Binder substitutions against a DUF4232 protein

The target was a DUF4232 domain-containing protein from Actinomycetes.

Target sequence: MNTTPAGTRRPSLPATGLLLTALGLLTACTTAPPHRPSPAPSRTSPSASACPESGLTVREGQIDAVMGLRVLTVELHNCGTRPRTVNGYPDVRVLDDDREPLDVETVHGLSSVATLDEVDTAPEPVGLEPGEKAVARLAWKNRVTDSTVPATDGSYLDIAPTEGEDRQTVEILVDLGTTGRLGTSAWGRPSEE

Starting minibinder sequence: YDEQFEEQYRKYLDEYQRFLQQQRRGGKGNKLLKRVSMDDEMREFRQQYQFYREYFEEQRRRR

Backbone model:
């Protein structure tokens, strides 16, 4: 049972709808009552909070845009202590604000989304020593071509390093318009530049 | 729904202005500009612009 605080200012409003205390979040050590746990860590660097048991953590890299085309680099870091090898594609889902999956088709190959100067590369094994990273790219278009359906905006990417692995969430706007499709490259080594 | 498309249209115009500025700078800082088929992207841009223009013109006639 969680209580929330109230406020009475207007315009606005009041807090009547909130009826609760300034302890909406309570605290002290915030949520101290036998509350399981609030880990204390800051969320400034999400990928830094813990290394998964797999030893592989997903981080957001650079995003570029040209008109409605977005291309996001996703990084896969070996934050563990043993060498790891990945071979394949990130397994990606797009989630809404409530972290529920949106009906977005994820496909292998960036060519399904945009014509690029490079061709899609088939997966090959990528060895990662502790401290190394692999990269993959995700591409989508924010294009609206159907006024009878709402545009899709995702709030998270939910990514497993490969199919079957535990998923990790990246908070990022995924603005698909009405296109309904997101393409992925295979994992590869970072380019030198 | 109309507010959704108005917001999308404003974002779309803002992205176009950023694109023009990047072109005047020779594409610095955006490696994607050199990797896309510019003919394809410009064709889609024009189609998207026309879609919004026709949508908002139709909405005006219905008011």
């Amino acid at each position: 049972m969680n209580t929330t605080p109230a406020g009475t200012r207007r315009p606005s409003l009041p807090a009547t709808g909130l009826l609760l205390t300034a302890l909406g979040l309570l605290t002290a050590c915030t949520t101290a009552p036998p509350h399981r746990p609030s880990p204390a860590p800051s969320r400034t660097s999400p990928s830094a909070s813990a290394c998964p048991e797999s030893g592989l953590t997903v981080r957001e890299g650079q995003i570029d845009a040209v008109m409605g085309l977005r291309v996001l680099t996703v990084e896969l870091h070996n934050c563990g202590t043993r060498p790891r090898t990945v071979n394949g594609y990130p397994d990606v889902r797009v989630l809404d604000d409530d972290r529920e999956p949106l009906d977005v088709e994820t496909v292998h190959g960036l060519s399904s989304v945009a014509t690029l100067d490079e061709v899609d590369t088939a997966p090959e094994p990528v060895g990662l020593e502790p401290g190394e990273k692999a990269v993959a790219r995700l591409a989508w278009k924010n294009r609206v071509t159907d006024s009878t359906v709402p545009a899709t905006d995702g709030s998270y990417l939910d990514i497993a390093p490969t199919e079957g692995e535990d998923r990790q969430t990246v908070e990022i706007l995924v603005d698909l318009g009405t296109t309904g499709r997101l393409g992925t490259s295979a994992w590869g080594r970072p380019s030198e530049e | 729904y109309d507010e959704q498309f108005e917001e999308q249209y404003r974002k779309y115009l803002d992205e176009y202005q950023r694109f023009l500025q990047q072109q005047r700078r020779g594409g610095k800082g955006n490696k994607l500009l050199k990797r896309v088929s510019m003919d394809d992207e410009m064709r889609e841009f024009r189609q998207q612009y026309q879609f919004y223009r026709e949508y908002f013109e139709e909405q005006r006639r219905r008011r």

All structures here were computed, and every statement about binding is a prediction drawn from a modeled interface, not a measurement.

1. If F45M were made in the starting binder, binding would probably be about the same. Phe45, in the binder's third helix, lay against target Met67, and methionine did likewise, while binder Tyr12 also reached Met67. An aromatic ring seemed dispensable here. The starting design remained the parent, the design on which the next mutant was built.

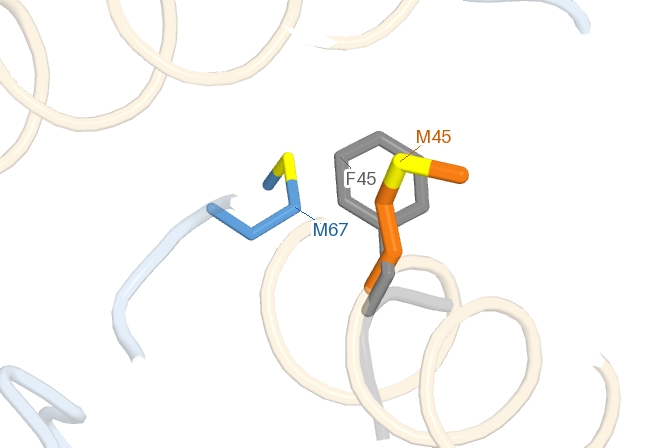
F45M beside target Met67, with the old side chain gray, the new one orange and target residues blue. Here and below, any dashes link polar atoms that lie close in one sampled model; the text counts only contacts that most of the models share.

2. The substitution Y16D made the binder's predicted hold much looser. Tyr16, in the first helix, had only grazed target Met67, yet with aspartate the binder could not be placed reliably. A charge may have been unwelcome beside that nonpolar side chain, or the ring may have supported the binder's fold. The parent was kept.

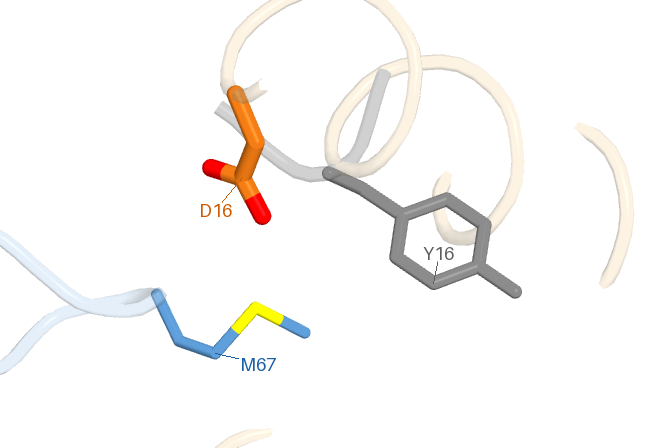
Y16D, overlaid on the parent's pose, near target Met67.

3. For mutant F45H, predicted affinity rose relative to the parent. Histidine rested on target Met67 just as phenylalanine and methionine had, and binder Gln48 lost its contact with target Arg143. These contacts did not explain the gain. This mutant became the parent.

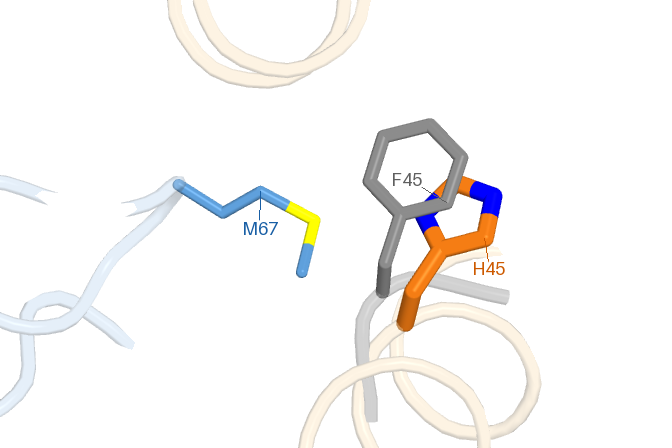
F45H beside target Met67.

4. If Y16F, K31P and V36I were made together, binding would probably improve. The binder shifted on the target. Phe16 kept tyrosine's contact with target Met67, Pro31 in the second helix met target Asp64 where lysine had no lasting partner, and loop residue 36 moved from target Leu116 to Val66. All three substitutions reduced polarity or added nonpolar bulk, which may have suited this greasy patch, but none could be credited alone. All were carried forward.

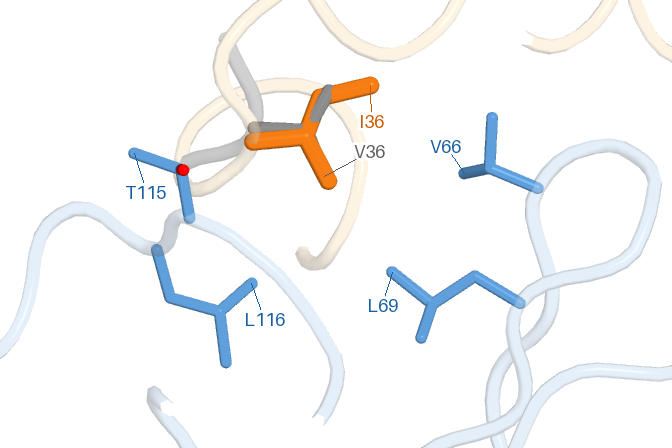
V36I with target Val66, Leu69, Thr115 and Leu116, the parent overlaid on the new pose.

5. With F5D, the modeled hold was looser. Phe5, early in the first helix, had covered target Val144 and Ser147, whereas aspartate found no stable partner. Neighboring binder Gln4 also let go of target Pro150 and Ala151. The ring probably anchored this end of the helix, and the parent was retained.

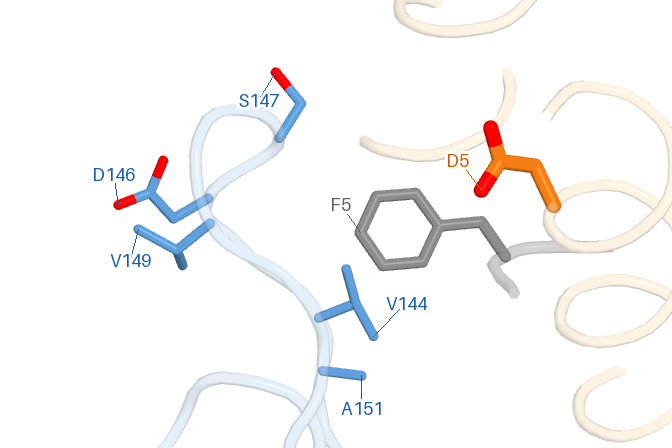
F5D near target Val144, Asp146, Ser147, Val149 and Ala151.

6. Mutant Q48I had much lower predicted affinity than the parent. Gln48, in the third helix, had touched target Arg143 and Val144 and hydrogen-bonded to the Val144 backbone. Isoleucine kept only the Arg143 contact, and binder Gln4 lost target Ala151. A hydrocarbon side chain cannot supply that hydrogen bond, a likely reason for the drop. The substitution was discarded.

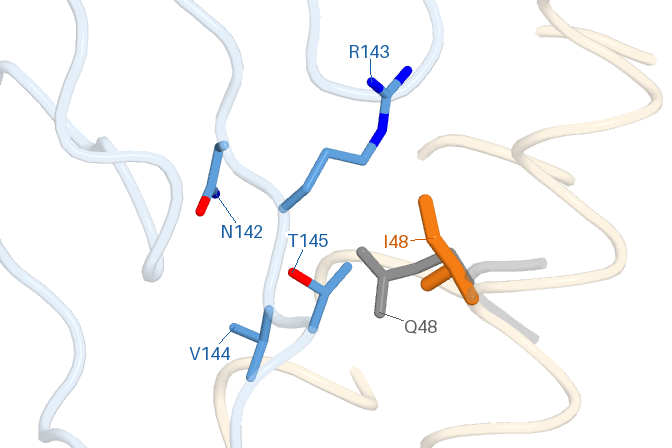
Q48I beside target Asn142, Arg143, Val144 and Thr145.

7. If Q4M were made, binding would probably be largely unaffected. Methionine lay on target Pro150 and Ala151 as glutamine had, but gave up the hydrogen bond to the Ala151 backbone. Unlike the bond at binder position 48, this one appeared expendable. The parent stayed.

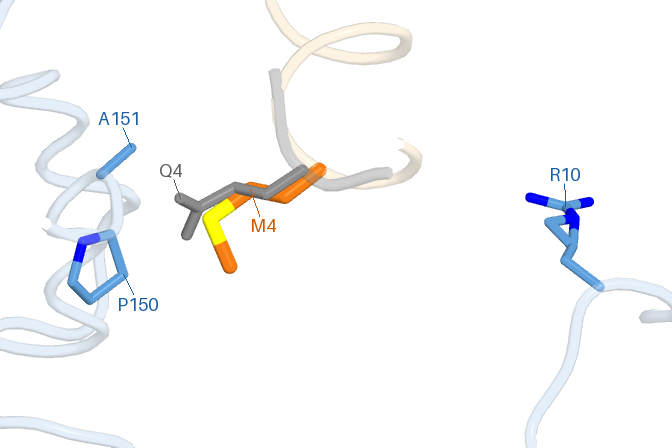
Q4M with target Arg10, Pro150 and Ala151.

8. Combining E7V, E15A and L32S left the predicted hold far looser, with no dependable placement of the binder. Glu7 had lacked a regular partner, but Glu15 had touched target Met67 and formed a salt bridge with Arg70. Leu32, in the second helix, had nestled among target Asp64, Ala65, Val66, Leu69 and Val71. Losing either the charge pair or that hydrophobic anchor could have been responsible. None was kept.

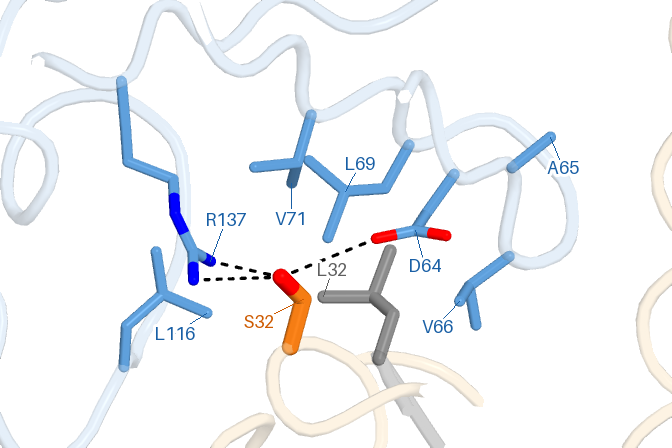
L32S among target Asp64, Ala65, Val66, Leu69, Val71, Leu116 and Arg137.

9. For the first-helix mutant R18Y with F19H, computed affinity fell far below the parent's. Position 18 made no consistent contact either way. His19 kept phenylalanine's contacts with target Val66 and Met67 and added hydrogen bonds to the backbone of Ala65 and Met67, while binder His45 left Met67. A polar ring may have suited this spot poorly despite the extra bonds, though it was not tested alone. The parent was unchanged.

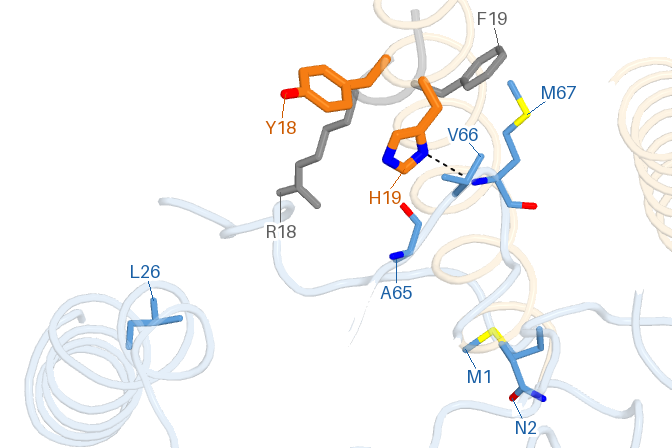
R18Y and F19H, with target residues including Ala65, Val66 and Met67.

10. If K11D and L32A were made, binding would probably be severely compromised. Lys11 had only brushed target Leu173, and aspartate had no firm contact. The binder shifted, and Ala32 touched only target Arg137, abandoning leucine's site around Val66, Leu69 and Val71. As in mutant 8, this suggested a need for nonpolar bulk at position 32, although Asp11 may have contributed. Both were dropped.

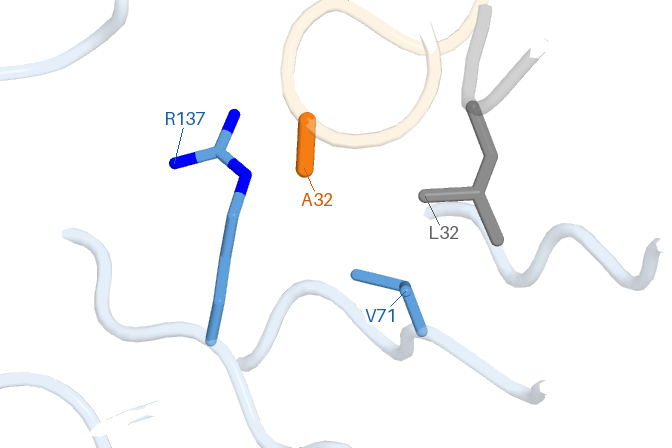
L32A near target Val71 and Arg137, the parent overlaid on the new pose.

11. The substitution M42V loosened the predicted hold. Met42, in the third helix, had just reached target Met67, and the shorter valine did not. Binder Glu44 also stopped resting on target Arg143. Such small changes explained little, though valine's lower preference for helices may have mattered. Met42 was retained.

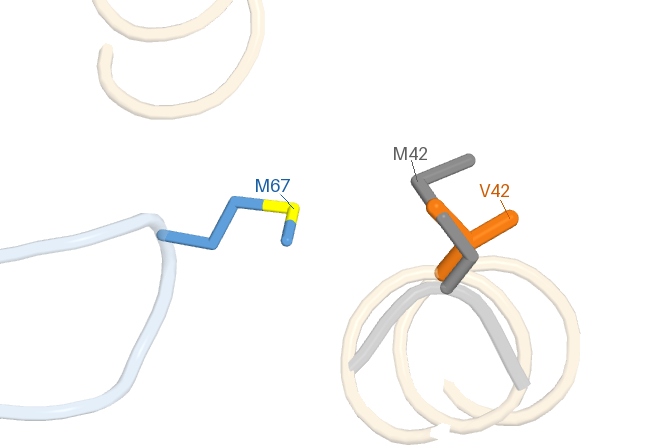
M42V near target Met67.

12. Mutant E41G showed lower predicted affinity than the parent. Glu41 had formed a salt bridge with target Lys141, while glycine merely skimmed Met67. Backbone hydrogen bonds from binder Arg35 and Ser37 to target Asp117 and Thr115 also disappeared. Glycine removed a charge and probably made the third helix, and the loop before it, more flexible. The parent stood.

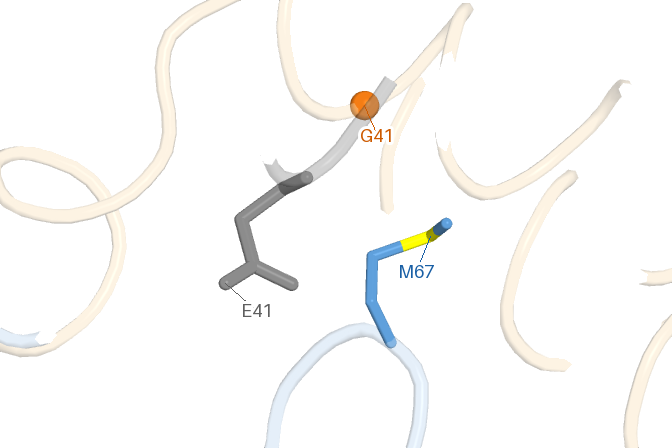
E41G near target Met67, the parent overlaid on the new pose.

13. If E7K, F19I and Y52F were made, binding would probably be much weaker. Position 7 still had no settled partner, Ile19 still met target Val66 and Met67, and Phe52 still met target Val144. Only binder Gln4's packing on target Ala151 was lost, so the contacts left the large drop unexplained. The trio was set aside.

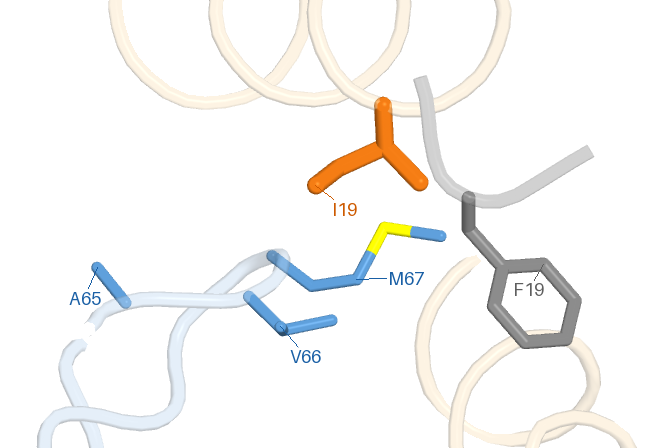
F19I beside target Ala65, Val66 and Met67.

14. Pairing Y1H with S37N tightened the predicted hold. Tyr1, at the binder's N-terminus, had lain on target Thr148, Val149 and Pro150, but histidine made no lasting contact. Loop residue Asn37 preserved serine's packing and backbone hydrogen bond with target Thr115. Neither substitution visibly accounted for the gain, and both passed into the new parent.

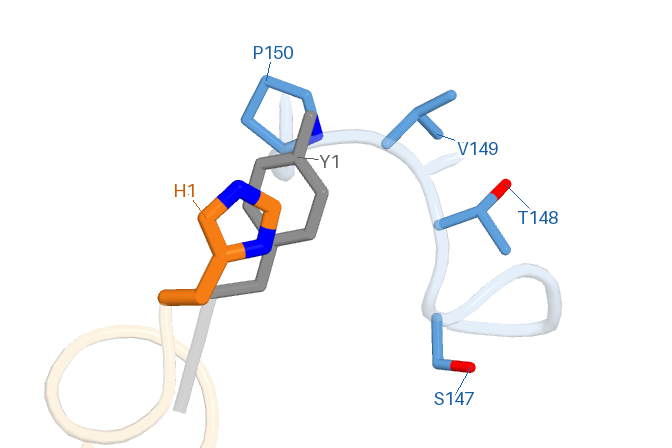
Y1H near target Ser147, Thr148, Val149 and Pro150.

15. For the mutant with Q8Y, M38V and Q48N, predicted affinity roughly matched the parent's. Gln8 had touched target Val144 and Ala151. Tyrosine reached further, to target Asn142 and Asp175, and hydrogen-bonded to Asp153 and the backbone of Thr152, Leu176 and Gly177. Position 38 stayed without a regular partner, and Asn48, still an amide, kept the bond to the target's Val144 backbone. The added contacts brought no net benefit, so the parent remained.

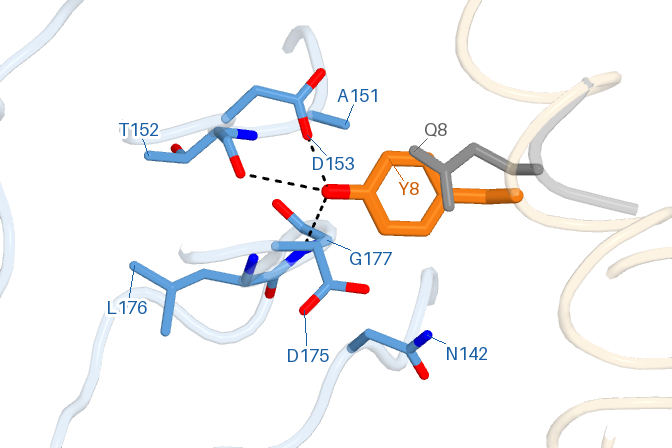
Q8Y among target Asn142, Ala151, Thr152, Asp153, Asp175, Leu176 and Gly177.

16. If F19V, P31N and Q48M were made, binding would probably be badly compromised. No trustworthy complex emerged. The mutant removed the ring lying on target Val66 and Met67, the proline touching Asp64 and the amide bonded to Val144. This fitted the earlier results at binder positions 19 and 48 without singling out a cause. None was carried forward.

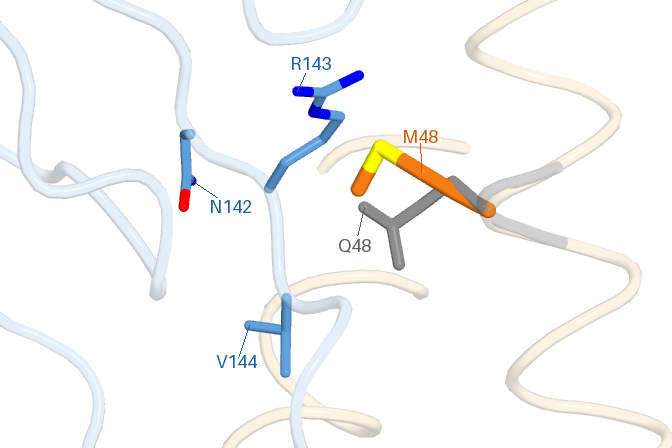
Q48M beside target Asn142, Arg143 and Val144.

The best design was mutant 14, carrying Y1H, Y16F, K31P, V36I, S37N and F45H. It was predicted to bind far better than the starting binder, with a confidently modeled interface.

Final binder sequence: HDEQFEEQYRKYLDEFQRFLQQQRRGGKGNPLLKRINMDDEMREHRQQYQFYREYFEEQRRRR

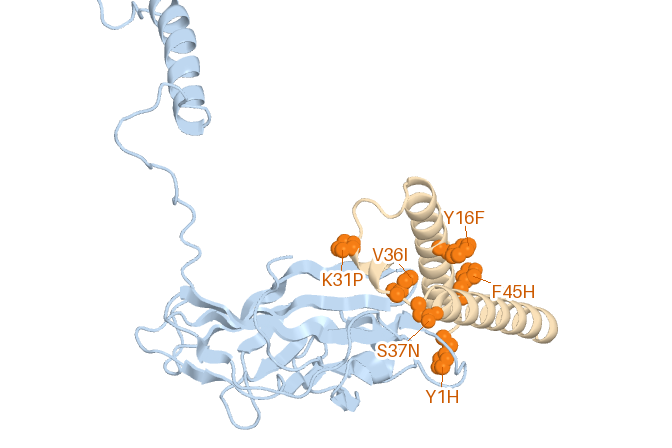
The final complex, with the target pale blue, the binder pale orange and side chains differing from the start as orange spheres.

The predictions favored covering two nonpolar areas of the target. Around its Val66, Met67, Leu69 and Val71, they favored binder Leu32, Phe16, Phe19 and Ile36, with Pro31 alongside, although these preferences came from combined substitutions. Histidine did best at binder position 45, and methionine beat valine at 42. Around target Val144 and Ser147, they favored binder Phe5, backed by Phe51, Tyr52 and Tyr55, and an amide at 48 to bond with the target's backbone.

Binder Glu41 paired with target Lys141 and appeared worth keeping. The best design also retained salt bridges from its Glu15 and Glu44 to target Arg70 and Lys141, and backbone bonds from its residues 35 and 37 to target Asp117 and Thr115. The predictions argued against aspartate at binder positions 5 and 16, glycine at 41, isoleucine at 48 and, less certainly, shrinking Leu32 or replacing Phe19. Extra contacts alone did not ensure tighter predicted binding.